The target was human Roundabout homolog 1.

Target sequence: PPVIRQGPVNQTVAVDGTFVLSCVATGSPVPTILWRKDGVLVSTQDSRIKQLENGVLQIRYAKLGDTGRYTCIASTPSGEATWSAYIEVQAG

Starting minibinder: SEAREEIRERFRELLAAVREVLAEEDSANILRHVNEIEDLAADLLEEALKEDEEEEDEEEEEEIERIIQFILQIMNIMNMIAPIHLEAARQQ

Backbone model:
């Protein structure tokens, strides 16, 4: 089963800032990384939101609505591991 | 390679920008520089992750991974700084 070695960390970010969420997982085969926000799969149809290589989730031009609990899900055929962090976006 | 040399040069430039922000005392200037640093870091992170995925030489891969970890730490630090100075700027 996969193991998440470093998951996302709690962050407070300013509106219009850029933040990233990282998820470093090991496993055999190399785990697939998925991201959920408040239990809902994060959509990359929003041009501000991009999943980079190695499962890094990048959010630019942060908005108040980006506040929430983000969960990294590392999956292999043999199992899953999760790691959550809370992100608060503040106007000031 | 040429791509790796460019990543190293851009990383040095990112570090120089961080040093300038840490020396700055004006909150509005700090916030502007934080935004610039976050944009530069995000762009560099994306390129570094692509290069890391393509690199087969273990020694070169370790160097790129160290750079990636430093970029992630820089972004975390900038996100910690921004809310502090956003609050200070509001009171002016």
């Amino acid at each position: 089963p996969p193991v998440i070695r470093q998951g996302p960390v709690n962050q407070t970010v300013a509106v219009d800032g850029t933040f990233v969420l990282s998820c470093v997982a090991t496993g055999s085969p190399v785990p697939t990384i998925l991201w959920r926000k408040d239990g809902v799969l994060v959509s990359t149809q929003d041009s501000r939101i991009k999943q980079l290589e190695n499962g890094v989730l990048q959010i630019r031009y942060a908005k108040l609505g980006d506040t929430g609990r983000y969960t990294c899900i590392a999956s292999t055929p043999s199992g899953e591991a999760t790691w959550s962090a809370y992100i608060e976006v503040q106007a000031g | 390679s040429e791509a790796r040399e460019e990543i190293r040069e851009r990383f040095r430039e990112l570090l120089a920008a961080v040093r300038e922000v840490l020396a700055e005392e004006d909150s509005a200037n700090i916030l502007r520089h934080v935004n610039e640093i976050e944009d530069l870091a995000a762009d560099l992170l994306e390129e570094a992750l692509k290069e890391d995925e393509e690199e087969e030489d273990e020694e070169e891969e370790e160097e790129i991974e160290r750079i990636i970890q430093f970029i992630l730490q820089i972004m975390n630090i900038m996100n910690m700084i921004a809310p502090i100075h956003l609050e200070a700027a509001r009171q002016q």

All structures and outcomes described here were computed predictions, not experimental measurements.

## Trial 1: Positions 31 and 38

The verdict on L31K with E38Q was likely better binding than the starting design. In the binder's second helix, Lys31 reached the backbone of target Gly92, while Gln38 kept glutamate's hydrogen bond to the backbone of target Thr18. Binder Glu46 also gained bonds to target Gln58 and Arg60. Neither mutation could be credited alone, and both entered the template, the best design so far.

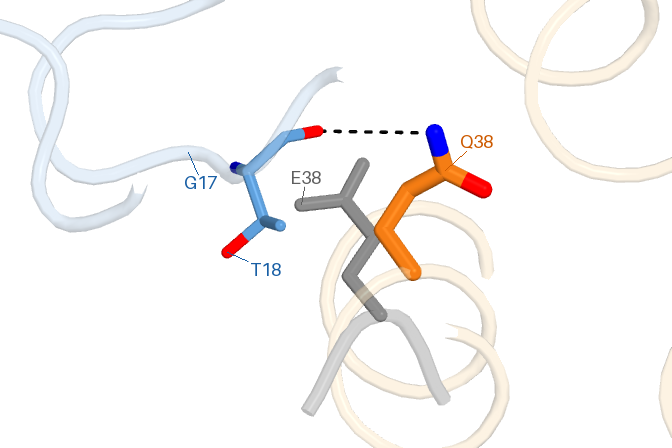
E38Q beside target Gly17 and Thr18, with the old side chain gray, the new one orange and target residues blue. Throughout, dashed lines are the polar contacts of just the one model drawn; some don't hold up in repeat predictions, and the text doesn't count them.

## Trial 2: Positions 38, 43 and 49

Q38E, D43S and L49I sharply reduced predicted target engagement relative to the template. No reliable complex emerged. Serine could not reproduce the salt bridge from binder Asp43 to target Arg60, one possible cause among the three.

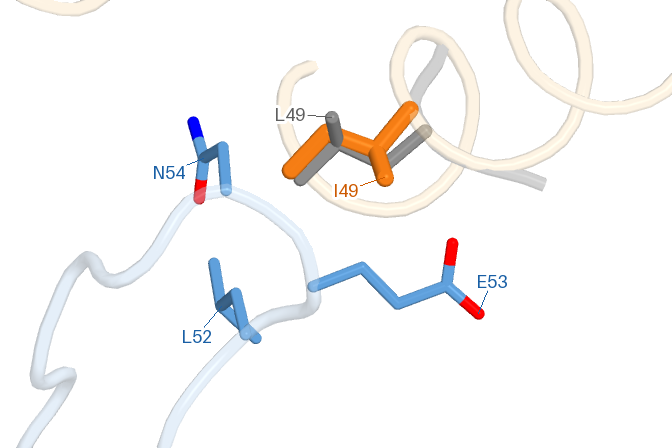
L49I near target Leu52, Glu53 and Asn54, overlaid on the earlier pose.

## Trial 3: Position 35

Predicted binding strength for N35R seemed lower than for the template. Binder Asn35 had only grazed target Gly17, whereas arginine reached target Asp16 and hydrogen-bonded to the backbone of Val15. Binder Asn76 meanwhile left target Val9. The contacts did not clearly explain the decline.

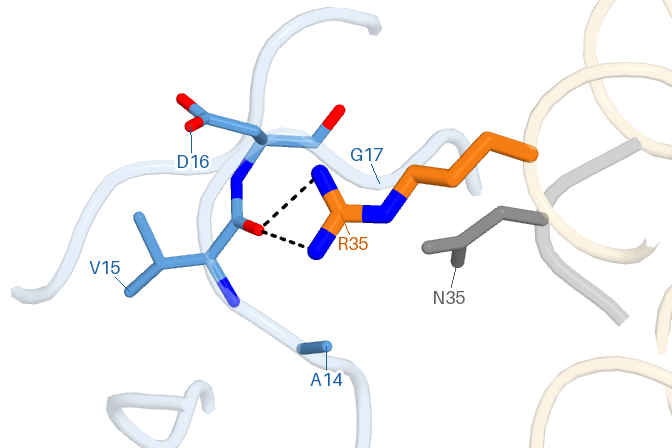
N35R beside target Ala14 through Gly17.

## Trial 4: Position 49

The L49V variant's affinity was estimated to be higher than the template's. Leucine had rested against target Leu52 and Asn54, and valine touched both plus target Glu53. The shorter side chain may have let the second helix settle more comfortably against this loop, although some contacts elsewhere disappeared. Val49 was carried forward.

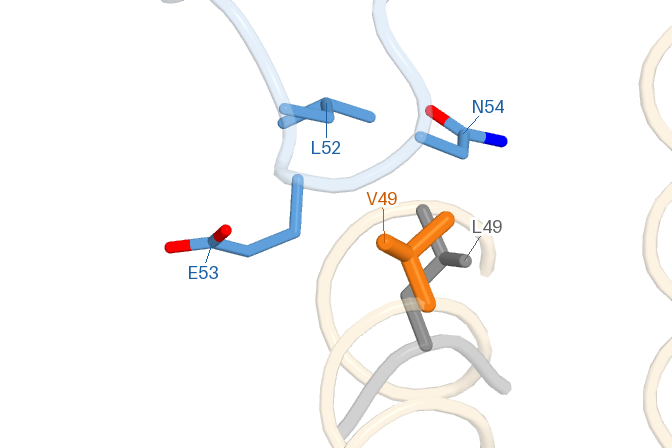
L49V beside target Leu52, Glu53 and Asn54.

## Trial 5: Positions 42, 45 and 46

A42T, L45H and E46G were modelled as strongly affinity-reducing, with no dependable pose. Binder Leu45 had covered target Leu52, and binder Glu46 had formed salt bridges with target Lys50 and Arg60. Replacing a hydrophobic contact and deleting that charge were both plausible costs, as was glycine's tendency to loosen helices.

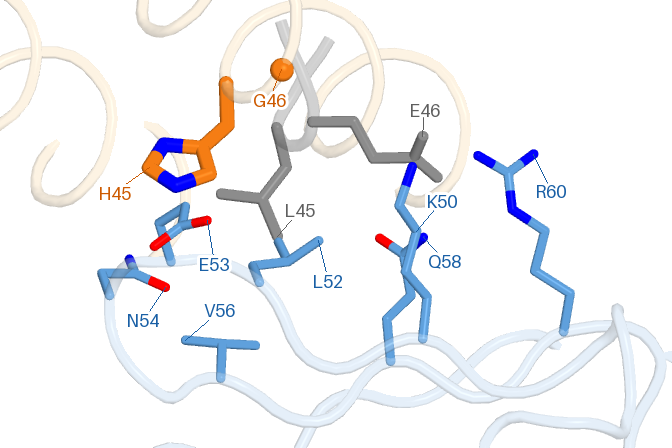
E46G and L45H near target Lys50, Leu52, Gln58 and Arg60, overlaid on the earlier pose.

## Trial 6: Positions 49, 53 and 86

With V49Q, E53A and L86E, predicted binding fell far short of the template's. The binder could not be placed with confidence. Removing binder Glu53 should have eased repulsion from the target's own Glu53, but polar replacements for binder Val49 and Leu86, which had lain against target Leu52 and Gly92 respectively, may have outweighed that.

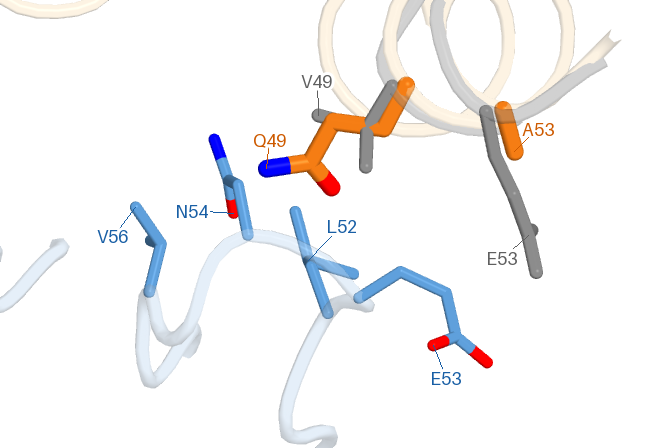
V49Q and E53A near target Leu52, Glu53, Asn54 and Val56, overlaid on the earlier pose.

## Trial 7: Positions 27, 35, 76 and 84

For S27P, N35R, N76L and I84A, the forecast was much better binding. In the binder's third helix, Asn76 had lacked a steady partner, whereas Leu76 lay against target Val9 and Gln11. Binder Arg35 reached target Val15, Asp16 and Gly17, while Pro27 and Ala84 made no lasting contact.

Since N35R alone had lowered predicted binding, the new hydrophobic contact at 76 was an attractive explanation, though it was not isolated. All four mutations joined the template.

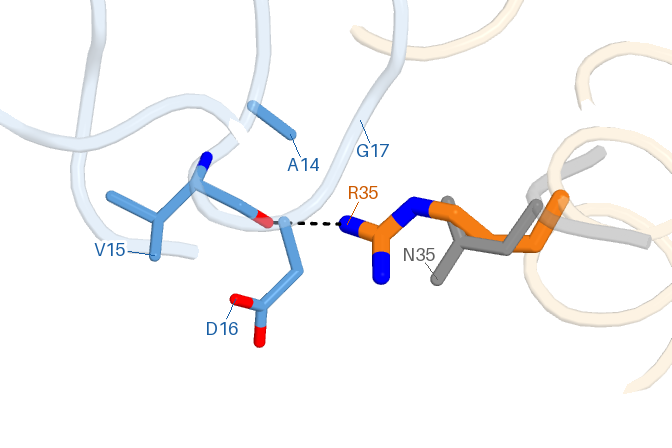
N35R beside target Ala14, Val15, Asp16 and Gly17.

## Trial 8: Positions 43, 46, 72 and 83

D43E, E46G, L72V and P83A reduced modelled engagement. Binder positions 43 and 46 lost their salt bridges, although binder Asp39 picked up target Arg60. Binder Val72 only brushed the target where leucine had covered target Val20 and Val56, and Ala83 retained proline's contact with target Thr12. Both charge pairing and hydrophobic coverage appeared to suffer.

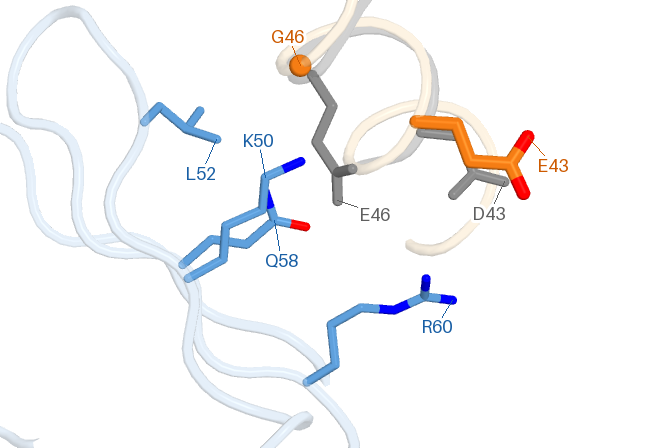
E46G and D43E near target Lys50, Leu52, Gln58 and Arg60.

## Trial 9: Positions 49 and 75

Computed binding strength for V49H with M75F seemed far below the template's. Binder His49 gave up target Asn54 but gained a hydrogen bond to the backbone of target Glu53. Binder Phe75 touched target Thr18 and Val20, as methionine had. The contacts left the large decline unexplained, though rigid rings may have fitted poorly.

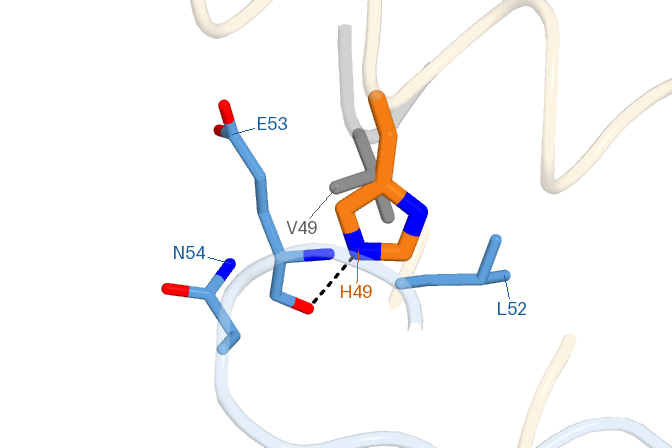
V49H beside target Leu52, Glu53 and Asn54.

## Trial 10: Positions 35, 38, 39 and 68

With R35K, Q38H, D39N and I68N, affinity was estimated to be much lower. No trustworthy pose was found. Binder Arg35 and Gln38 had hydrogen-bonded to the target backbone at Val15 and Thr18, and their replacements may have lacked the necessary geometry. Binder Asp39 and Ile68 had made only marginal contact.

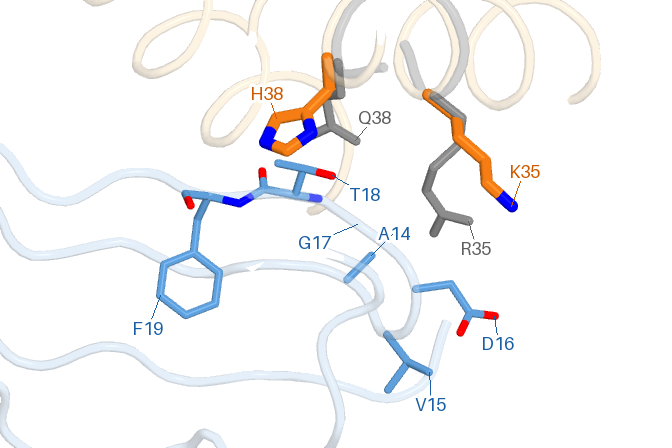
R35K and Q38H near target Ala14 through Phe19, overlaid on the earlier pose.

## Trial 11: Positions 31, 45, 72 and 75

K31Q, L45A, L72I and M75I were predicted to weaken affinity greatly. Binder Ala45 scarcely reached target Leu52, and Ile72 only skimmed target Val20 and Val56. Binder Ile75 traded target Thr18 for Phe19, while Gln31 lost lysine's faint contact. Thinner hydrophobic packing was a likely cause, suggesting that shape mattered even between leucine and isoleucine.

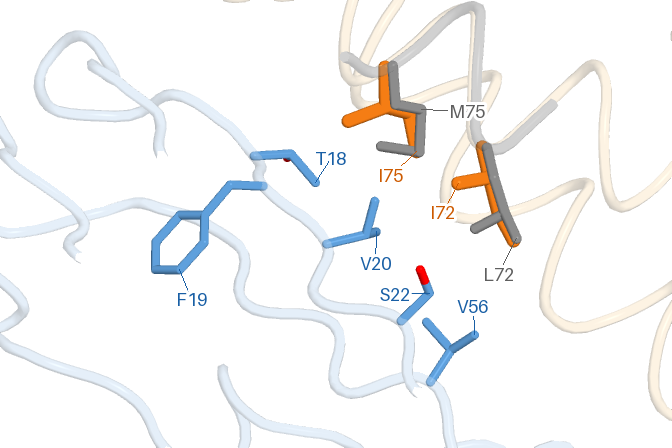
M75I and L72I near target Thr18, Phe19, Val20, Ser22 and Val56.

## Trial 12: Positions 45, 46, 72 and 83

Modelled binding with L45M, E46D, L72R and P83M badly underperformed the template. The complex had no convincing arrangement. Binder Arg72 introduced a charge where leucine had met two target valines, and Asp46 may have been too short to span target Lys50 and Arg60. The individual costs could not be separated.

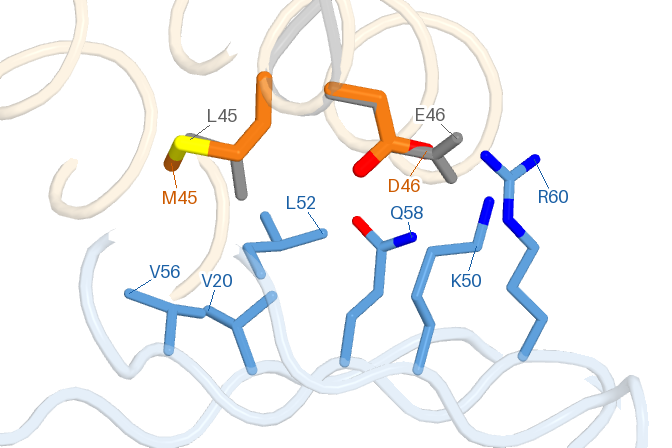
E46D and L45M near target Lys50, Leu52, Gln58 and Arg60, overlaid on the earlier pose.

## Trial 13: Positions 31, 46 and 49

The outlook for K31F, E46R and V49I was much worse binding. Binder Arg46 put a positive charge beside target Lys50 and Arg60, replacing salt bridges with likely repulsion. That seemed the main liability, since binder Ile49 kept valine's partners and position 31 remained peripheral.

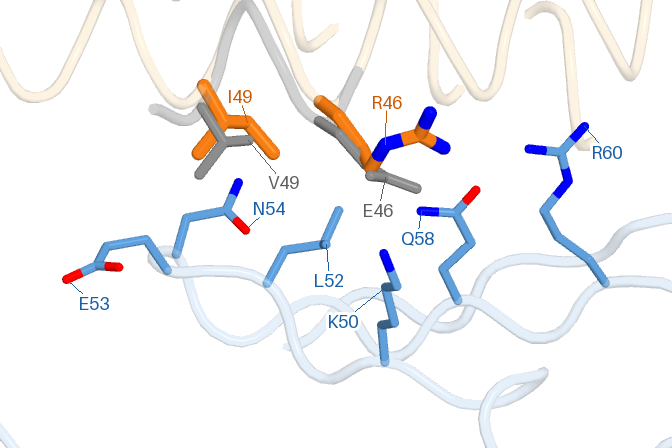
E46R and V49I near target Lys50, Leu52, Glu53, Asn54 and Arg60.

## Trial 14: Positions 47, 52 and 83

E47L, D52A and P83I improved predicted engagement. Binder Pro83 had touched only target Thr12, whereas isoleucine extended across target Thr12, Val13 and Ala14. Replacing proline may also have steadied the third helix. Binder positions 47 and 52 had no steady contact before or after, but indirect contributions remained possible. All three mutations entered the template.

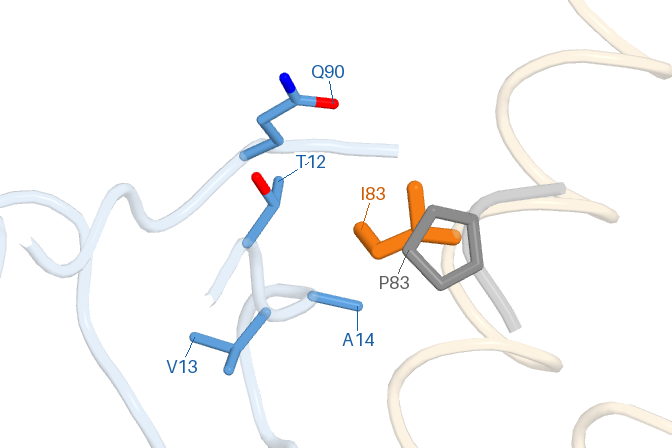
P83I beside target Thr12, Val13, Ala14 and Gln90.

## Trial 15: Position 42

Binding strength for A42Q was computed to be far lower. Binder Ala42 had sat lightly against target Thr18, Gln58 and Arg60. Glutamine hydrogen-bonded to Thr18 and pressed on Arg60, while binder Arg35 lost target Asp16. Despite its new contacts, the larger side chain may have crowded a closely fitting site.

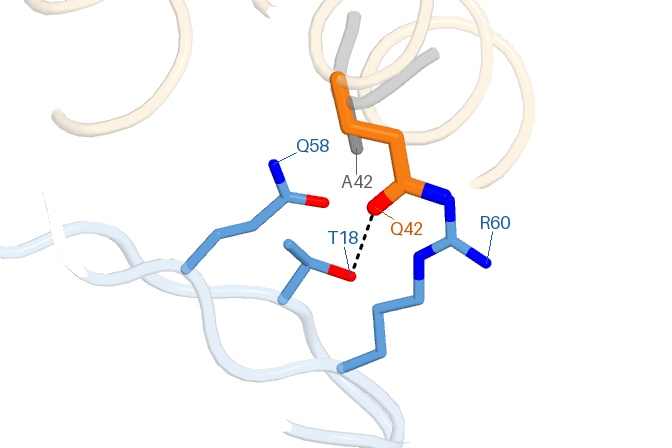
A42Q among target Thr18, Gln58 and Arg60.

## Trial 16: Positions 35, 45, 83 and 90

The estimated affinity with R35F, L45K, I83T and R90S was far beneath the template's, and the binding pose was uncertain. Binder Lys45 brought charge to the position facing target Leu52, and Thr83 offered less hydrophobic surface to target Val13 and Ala14. Either could have contributed, as could removing binder Arg35 from beside target Asp16.

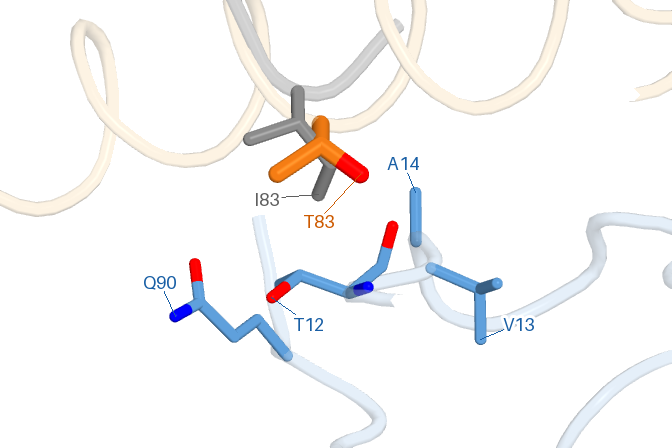
I83T near target Thr12, Val13, Ala14 and Gln90, overlaid on the earlier pose.

## Trial 17: Position 76

L76M was modelled as affinity-neutral. Methionine lay against target Val9 and Gln11 just as leucine had, suggesting that either hydrophobic side chain suited the site. The template kept Leu76.

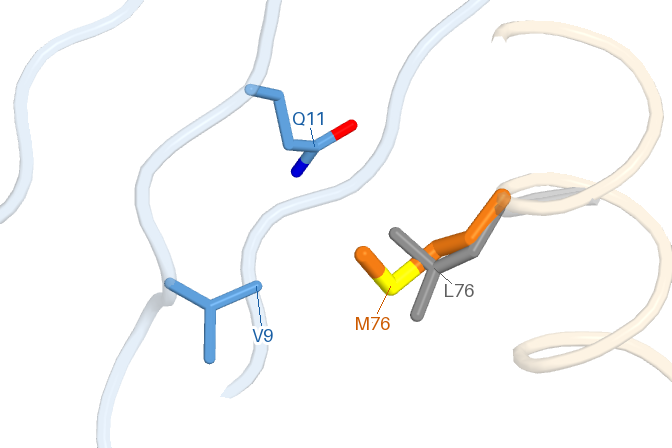
L76M beside target Val9 and Gln11.

## Trial 18: Positions 35, 68, 79 and 90

Predicted binding with R35N, I68V, N79L and R90L trailed the template by a wide margin. No credible pose remained. Binder Asn79 had touched target Val13 and hydrogen-bonded to the backbone of Thr18, a bond that leucine's side chain could not supply. The other mutations may have shared responsibility.

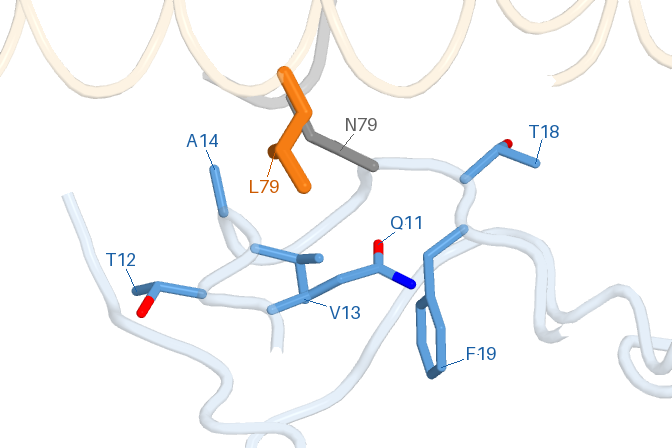
N79L near target Gln11 through Ala14, Thr18 and Phe19, overlaid on the earlier pose.

## What the target favored

The best design came from trial 14 and was predicted to bind far better than the starting minibinder.

Final sequence: SEAREEIRERFRELLAAVREVLAEEDPANIKRHVREIQDLAADLLELAVKEAEEEEDEEEEEEIERIIQFILQIMLIMNMIAIAHLEAARQQ

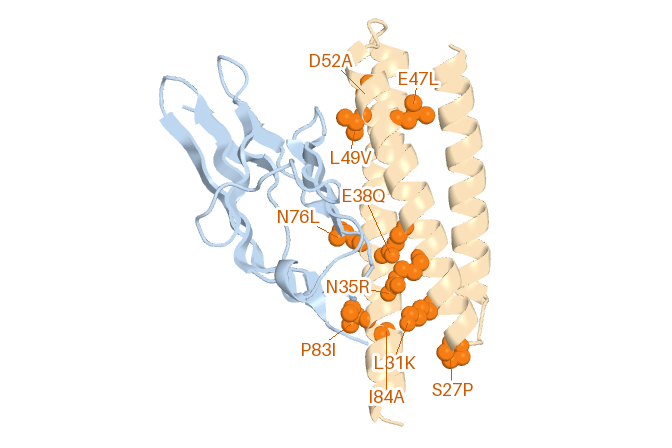
The final complex, with the target pale blue, the binder pale orange and side chains that differ from the start as orange spheres.

On the binder's second helix, the predictions favored acidic Asp43 and Glu46 opposite target Arg60 and Lys50, leucine at 45 against target Leu52, compact valine at 49 and small alanine at 42. Gln38 supplied a hydrogen bond to the backbone of target Thr18.

On the third helix, they favored hydrophobic coverage: binder Leu72 and Met75 around target Val20, leucine or methionine at 76 against target Val9, and Ile83 along target Thr12 through Ala14. Binder Asn79 provided another bond to the target backbone.

They disfavored a bulky glutamine at binder position 42 and, on evidence from combined mutations, removing or reversing the charge at 46, placing rings at 49 and 75, and shrinking or charging the leucines at 45 and 72.